Q: The target, an N-acetyltransferase domain-containing protein, has a proline in a loop beside an aromatic and aliphatic patch, with charged residues nearby. How does a small helical binder meet that site?

The target sequence is: MIKFISADDVLPLRNTILREGRLTLDECRFKGDDGESAFHLGYYAGDELVCVASFHLQQHPEFEGAGYQLRGMATAATYQGKGIGNQLVNFAIVYMRGQKVNYVWCNARKVAAKFYASLGFEIISEEFDIPGIGPHYVMYLKIQ

The starting minibinder is: NEKEELTDFILDLEDELERKAPNKSKLQKMDVKKWAENIERLYQFGKKFKNENIKNILEFLKKYASEEIRKKAEEALEKLSQ

Modelled complex:
Amino acid sequence: MIKFISADDVLPLRNTILREGRLTLDECRFKGDDGESAFHLGYYAGDELVCVASFHLQQHPEFEGAGYQLRGMATAATYQGKGIGNQLVNFAIVYMRGQKVNYVWCNARKVAAKFYASLGFEIISEEFDIPGIGPHYVMYLKIQ
Amino acid sequence: NEKEELTDFILDLEDELERKAPNKSKLQKMDVKKWAENIERLYQFGKKFKNENIKNILEFLKKYASEEIRKKAEEALEKLSQ
Repeated sequence: MIKFISADDVLPLRNTILREGRLTLDECRFKGDDGESAFHLGYYAGDELVCVASFHLQQHPEFEGAGYQLRGMATAATYQGKGIGNQLVNFAIVYMRGQKVNYVWCNARKVAAKFYASLGFEIISEEFDIPGIGPHYVMYLKIQ
Repeated sequence: NEKEELTDFILDLEDELERKAPNKSKLQKMDVKKWAENIERLYQFGKKFKNENIKNILEFLKKYASEEIRKKAEEALEKLSQ
């Protein structure tokens, strides 16, 4: 079951999955999580929240129109490799298309690039590091 | 409170660095006065609070920023390790 969830709801999985549990919940926040047009999605297996992703209305400088940045995508370890992330991102794409959004982009961890490519995202940058979390690519998907 | 101020400050710095990181020349062109002040403020917070992101930001600056910013980040890291 995919649901819209709060900015606070995403923090435990962000910490566990993206930061190896080493941070406090407040340290897992992103600037813009509480933005007026920001939204957060969760995938529930029964009562358990097992996948999260956050979307900030944030134009990328190289593209025209309305764009969202996907941030903080995290799937619980025992639920990885089961297509859950694909379902959550596809739900978000449909939602954004209905809102007349033109594209979505992300700073994808290098290890996740194949996942985003399977959804139709394209790499549009060289590899770069982000503080504390290692190598990334900028990846982009046009929403038609 | 001061801990909340640190969290907000780190969020702002991380956001700026993430936006610039895909283009290394933008990291090299960062304002030296601004980032010297940012580093000093990170150092002052790091003396009071344990926050992993302080070190993560300083290490990133030491590796990717312009020479003057790199030196200041390195100094801050050394002082915090004492």

A: The binder's first and fourth helices flank that proline, the target's Pro131. The first also runs past the target's Phe128 and its loop from Arg29 to Lys31. All structures and binding effects here are computed estimates, untested by experiment. Each trial is compared with the parent sequence, the best design up to that point.

Q: Is the variant with binder changes Leu11 to Phe and Phe60 to His predicted to bind more strongly than the parent sequence?

A: No, far more weakly. In the parent, Leu11 rests against the target's Arg29, Phe30 and Lys31, while Phe60 covers its Asp129, Ile130 and Pro131. The variant has no reliable docked position, so the two effects cannot be separated.

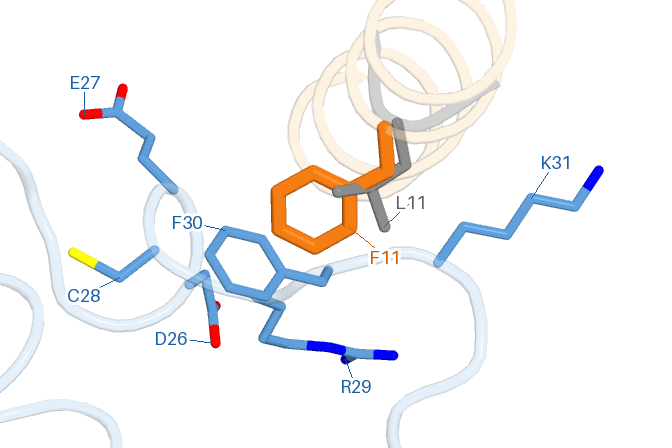
Leu11 to Phe near target Arg29, Phe30 and Lys31, with the old side chain gray, the new one orange and target residues blue. Throughout, dashed lines are the polar contacts of just the one model drawn; the description keeps to bonds found in a majority of the models.

Q: Would Thr7 to His with Leu11 to Phe be worth keeping?

A: No, predicted binding declines. In the first helix, position 7 trades the target's Asp26 for Glu27, and Phe11 reaches only Arg29. The two rings may fit this edge poorly.

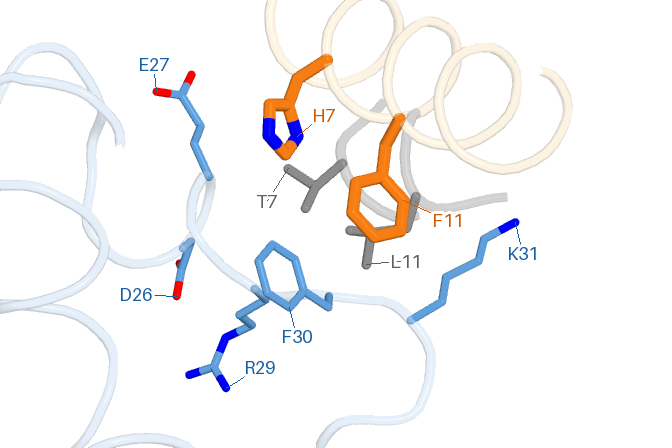
Thr7 to His and Leu11 to Phe near target Asp26, Glu27 and Arg29 to Lys31.

Q: Is it correct to say that Lys55 to Ile outperforms the parent sequence?

A: No, predicted performance is on par. Neither side chain at this fourth-helix position steadily touches the target, which probably explains the indifference. Lys55 stays.

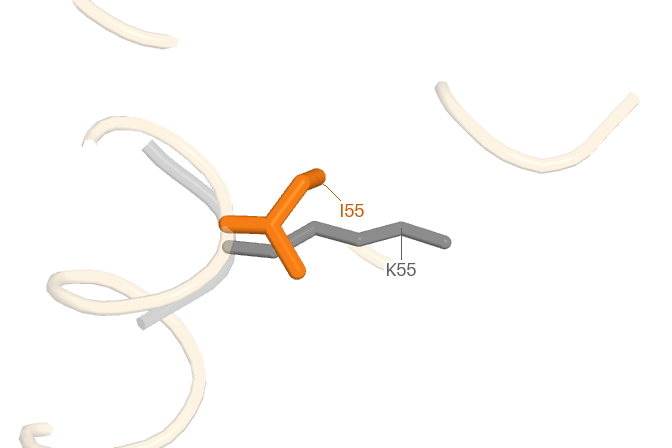
Lys55 to Ile, with no target residue close enough to draw.

Q: Where does Leu11 to Phe alone land relative to the parent sequence?

A: Below it in the predictions. Phenylalanine meets the target's Arg29, Phe30 and Lys31 just as leucine does, so the contacts do not explain the drop. A rigid ring may be harder to accommodate.

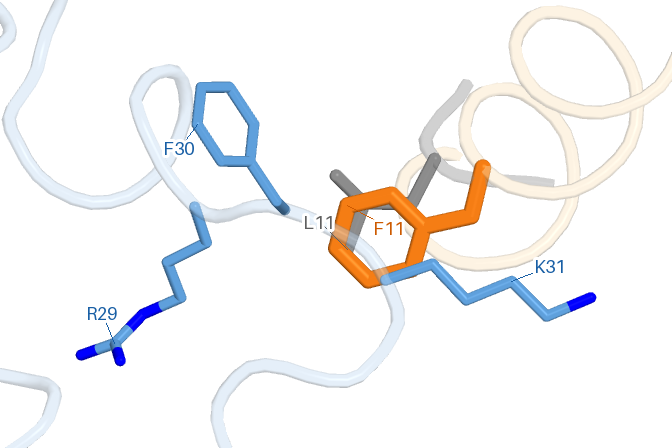
Leu11 to Phe beside target Arg29, Phe30 and Lys31.

Q: Is Leu11 to Ile with Glu37 to Lys expected to be a stronger binder?

A: Yes, stronger, and both changes enter the parent sequence. Ile11 keeps the target's Arg29 and Lys31 but leaves Phe30. The binder's Asp15 gains a salt bridge to target Arg71, while its Asn51 stops packing against target Glu27. Position 37, in the third helix, has no steady target contact either way. Isoleucine's compact shape may suit the loop, but the charge reversal could also contribute.

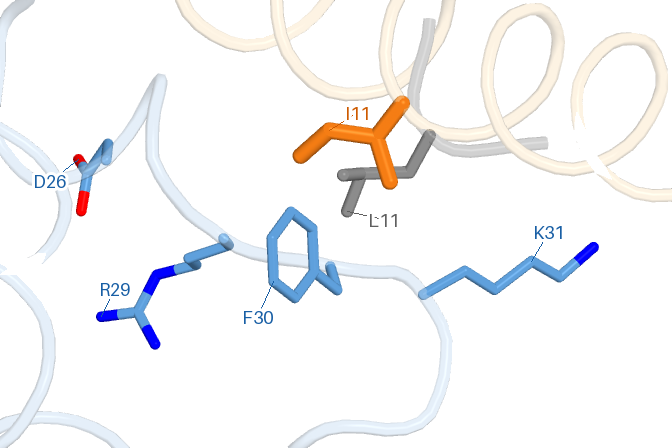
Leu11 to Ile beside target Asp26, Arg29, Phe30 and Lys31.

Q: If Thr7 to Ile and Arg19 to Asn were adopted, would they help?

A: No, predicted binding falls sharply. In the parent, Thr7 touches the target's Asp26 and Glu27, and the binder's Arg19 hydrogen-bonds to target Gln58. The variant finds no dependable placement. Isoleucine is less suited to acidic neighbors, and asparagine may be too short to reach Gln58.

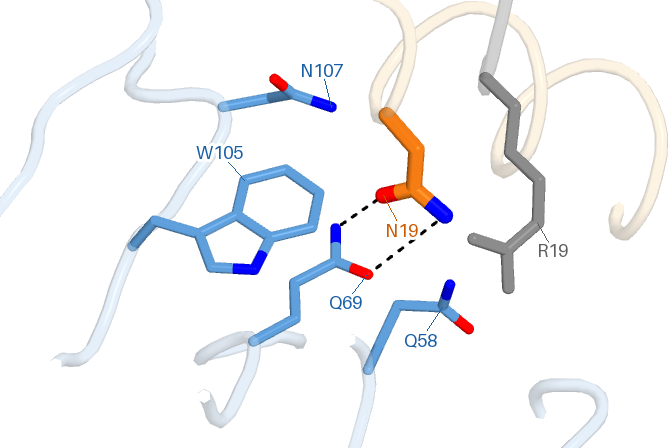
Binder Arg19 to Asn near target Gln58, Gln69, Trp105 and Asn107.

Q: Does Lys3 to Phe with Ala21 to Asp outperform the parent sequence?

A: No, it is predicted to underperform badly, with no convincing bound arrangement. Lys3 has no steady target contact in the parent, but Ala21, at the end of the first helix, lies against the target's Phe128. A charge against that ring could be costly, though its effect is not isolated.

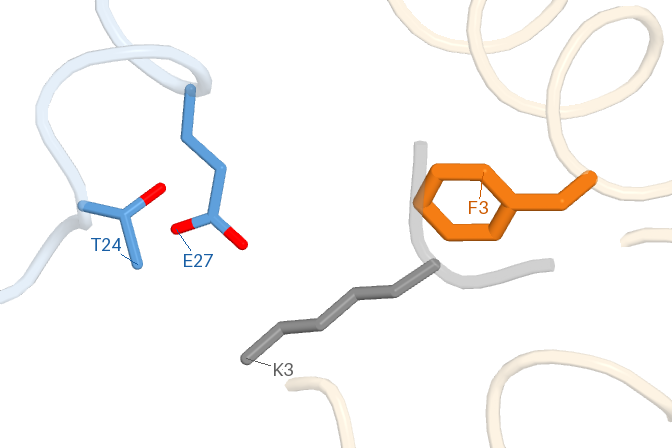
Lys3 to Phe near target Thr24 and Glu27, with the variant overlaid on the parent's pose.

Q: Where does Pro22 to Asp with Asn56 to Asp land?

A: Far below the parent in modeled binding. The binder's loop position 22 still touches target Phe128 and Val138, now setting a charge against nonpolar groups. Asp56 stays on target Gly132 and adds a salt bridge to target Arg22. A new ion pair evidently does not guarantee a better design.

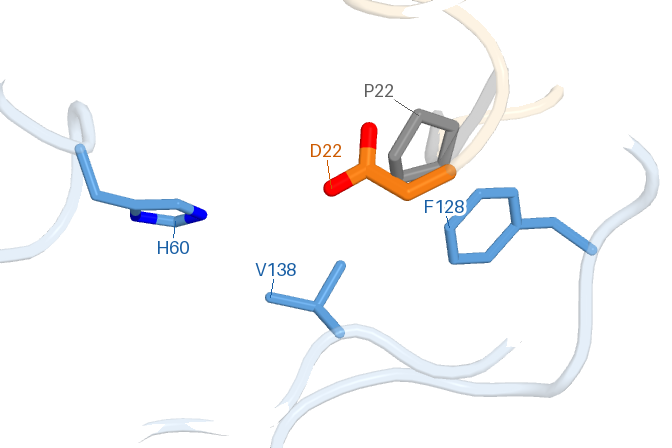
Binder Pro22 to Asp near target His60, Phe128 and Val138.

Q: Is the Ile11 to Trp variant predicted to bind more strongly?

A: No, much more weakly. Tryptophan adds the target's Phe30 to Arg29 and Lys31, but the binder's Thr7 loses target Asp26, and its Asp15 loses both Lys31 and the salt bridge to Arg71. The bulky ring probably displaces its helix neighbors, consistent with phenylalanine's poor showing here.

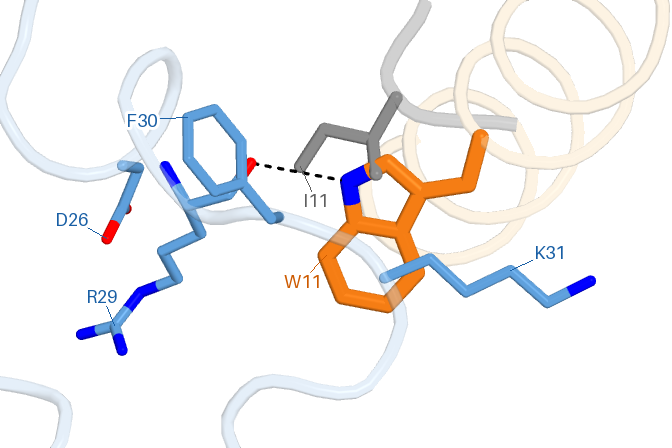
Ile11 to Trp beside target Asp26, Arg29, Phe30 and Lys31.

Q: Would Pro22 to Met be worth keeping?

A: Not especially; predicted binding barely changes, so proline stays. Methionine retains the target's Phe128 and Val138 and extends to Trp105 and Asn107. However, the binder's Arg19 comes near the like-charged target Arg71, and its Lys63 loses a salt bridge to target Asp129. The gains and losses may cancel.

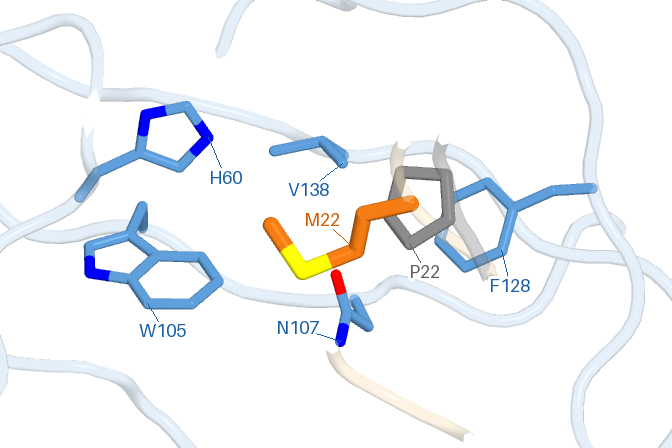
Binder Pro22 to Met among target His60, Trp105, Asn107, Phe128 and Val138.

Q: Is it correct that Asp12 to Val with Ala21 to Glu outperforms the parent sequence?

A: No, it is expected to do far worse, and its docking is uncertain. Valine cannot replace Asp12's salt bridge to target Lys31, and glutamate puts an acid where Ala21 meets target Phe128. Either could be responsible.

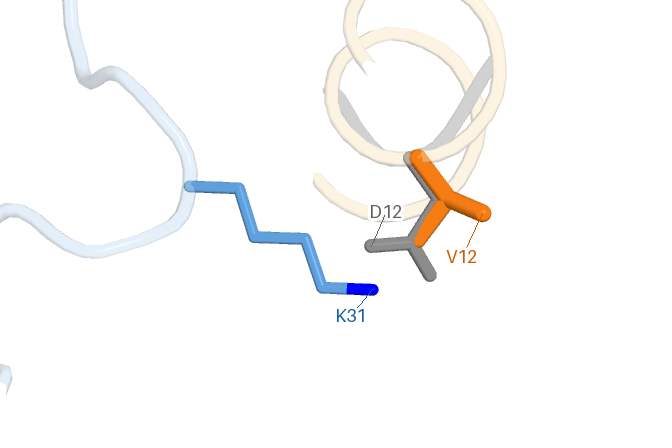
Asp12 to Val near target Lys31, with the variant overlaid on the parent's pose.

Q: Where does Ile11 to Pro with Leu17 to Ile land?

A: Far below the parent in the predictions. Pro11 keeps the target's Lys31 but loses Arg29, while Ile17 still touches target Pro131. Binder Asp12 gains packing on target Lys31, and binder Asn51 and Glu52 gain contacts with target Glu27. Proline lacks a backbone hydrogen-bond donor and may distort the first helix enough to outweigh these additions.

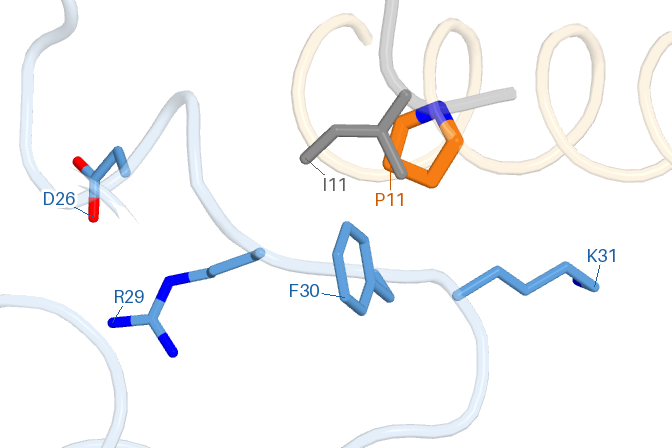
Ile11 to Pro beside target Asp26, Arg29, Phe30 and Lys31.

Q: Is Asp15 to Ala with Tyr64 to Lys a stronger binder?

A: No, it is predicted to be far weaker. Ala15 still touches target Lys31 but cannot pair with Arg71. Lys64 replaces tyrosine's hydrogen bond to target Asp129 with a salt bridge, while the binder's Lys63 loses its own bridge there. The hydrogen bond from binder Arg19 to target Gln58 also goes. The new ion pair seems a poor exchange for these losses.

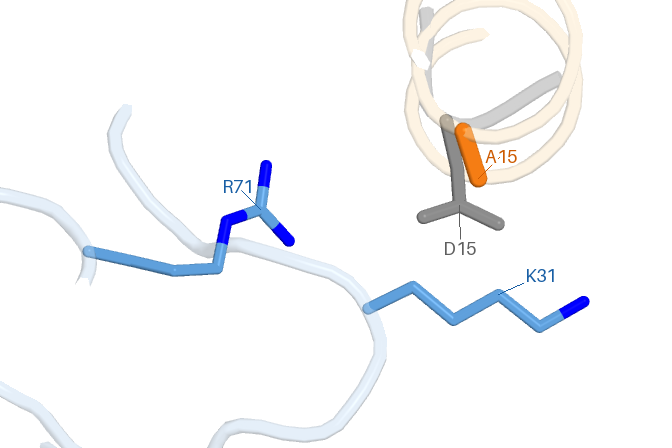
Asp15 to Ala near target Lys31 and Arg71.

Q: If Asp12 to Asn and Phe60 to Leu were adopted, would they be worth keeping?

A: No, modeled binding declines steeply. Asn12 offers target Lys31 a hydrogen bond in place of a salt bridge. Leu60 keeps target Pro131 but loses Asp129 and Ile130. The binder's Leu17, Glu18 and Asn56 also come away from target Pro131, Ile130 and Gly132, respectively, suggesting that the ring helps seat this whole region.

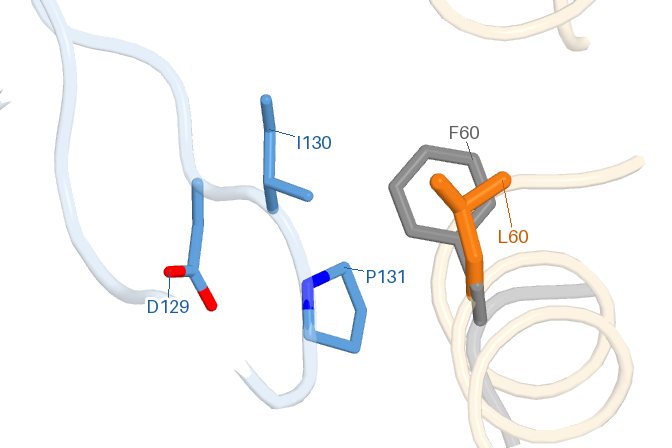
Binder Phe60 to Leu beside target Asp129, Ile130 and Pro131.

Q: Does Thr7 to Lys with Leu17 to Val outperform the parent sequence?

A: No, it falls far short in the predictions, without a trustworthy pose. Lysine might seem suited to Thr7's acidic target neighbors, Asp26 and Glu27, but it is much longer. Valine is shorter than Leu17, less comfortable in a helix, and might miss target Pro131. The cause remains unresolved.

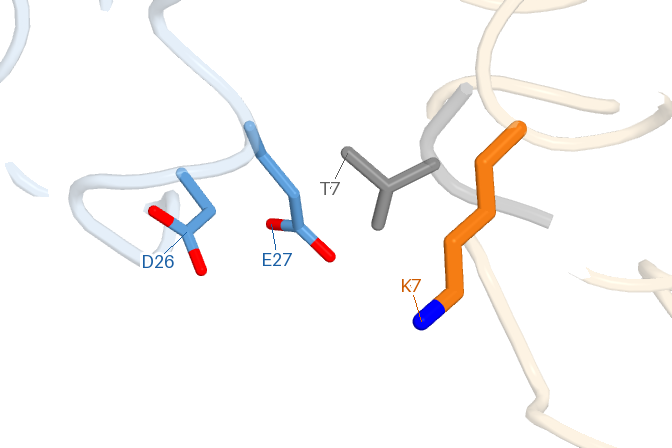
Thr7 to Lys near target Asp26 and Glu27, with the variant overlaid on the parent's pose.

Q: Where does Asn53 to Gln with Phe60 to Tyr land?

A: Above the parent in predicted binding, so both changes carry forward. Tyr60 preserves the packing on target Asp129, Ile130 and Pro131 and adds a hydrogen bond to Asp129's backbone. Gln53 loses asparagine's hydrogen bond to target Arg19 and only grazes that residue and Leu23. Tyrosine's hydroxyl is the more apparent benefit, though neither change is tested alone.

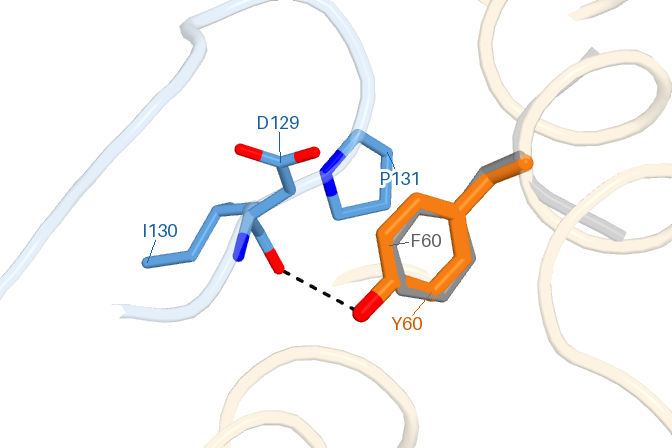
Binder Phe60 to Tyr beside target Asp129, Ile130 and Pro131.

Q: Is the Glu14 to Leu variant predicted to bind more strongly?

A: Yes, stronger, and it becomes the parent sequence. This first-helix position gives up a salt bridge to target Arg19 and packs against target Pro131, joining the binder's Leu17 and Tyr60. Binder Gln53 now hydrogen-bonds to target Arg19, while the binder's own Arg19 loses its packing on target Gln58. Enclosing the nonpolar proline ring appears to be worth more than the ion pair.

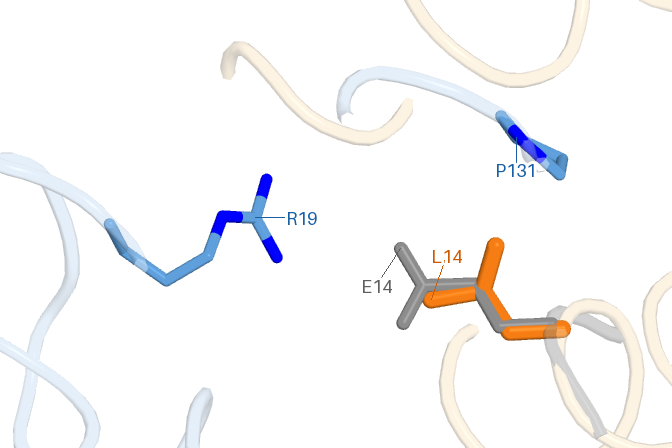
Glu14 to Leu near target Arg19 and Pro131.

Q: Would Asp12 to Asn with Pro22 to Asp be worth keeping?

A: No, predicted binding declines. Asn12 hardly reaches target Lys31, so the salt bridge is gone. Asp22 again sets a charge against target Phe128 and Val138, and binder Gln53 slips off target Leu23. Both changes plausibly contribute.

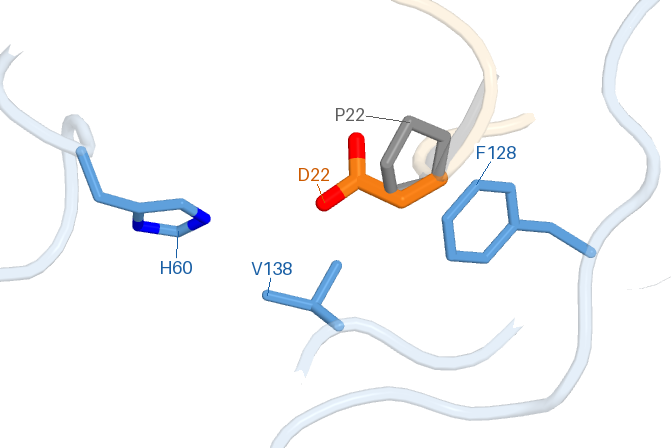
Binder Pro22 to Asp near target His60, Phe128 and Val138.

Q: Which design comes out best overall?

A: The one carrying Leu11 to Ile, Glu14 to Leu, Glu37 to Lys, Asn53 to Gln and Phe60 to Tyr. It is predicted to bind far better than the start, with a confidently modeled interface.

Its sequence is: NEKEELTDFIIDLLDELERKAPNKSKLQKMDVKKWAKNIERLYQFGKKFKNEQIKNILEYLKKYASEEIRKKAEEALEKLSQ

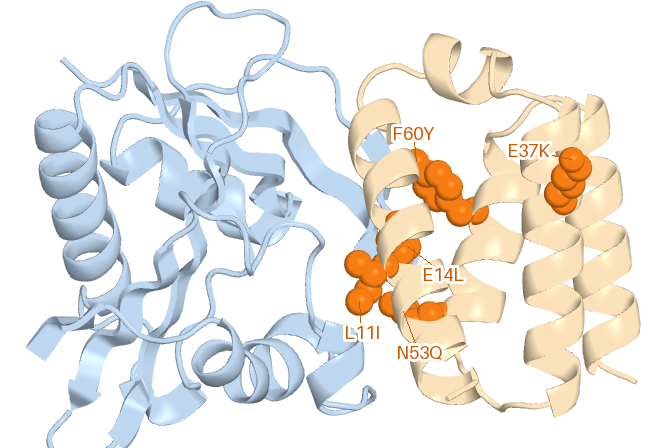
The final complex, with the target pale blue, the binder pale orange and side chains that differ from the start as orange spheres.

Q: What does this target want from a binder?

A: The predictions favor nonpolar packing around the target's Pro131, from binder Leu14, Leu17 and a ring at position 60, where tyrosine also bonds to the target backbone. They favor a compact aliphatic residue at binder position 11, and uncharged residues at 21 and 22 against the target's Phe128.

Polar partners surround this packing in the best model. The binder's Asp8, Asp12, Glu18 and Glu52 pair with the target's Arg29, Lys31, Arg71 and Arg22, respectively. Binder Lys63 and Tyr64 engage target Asp129, binder Arg19 bonds to target Gln58, and binder Gln53 bonds to target Arg19.

The clearest thing to avoid is an aromatic ring at binder position 11. With less certainty, because the changes come in pairs, the predictions also disfavor proline there, acids at 21 or 22, histidine or leucine at 60, replacing Thr7, and removing the acids at 12 and 15.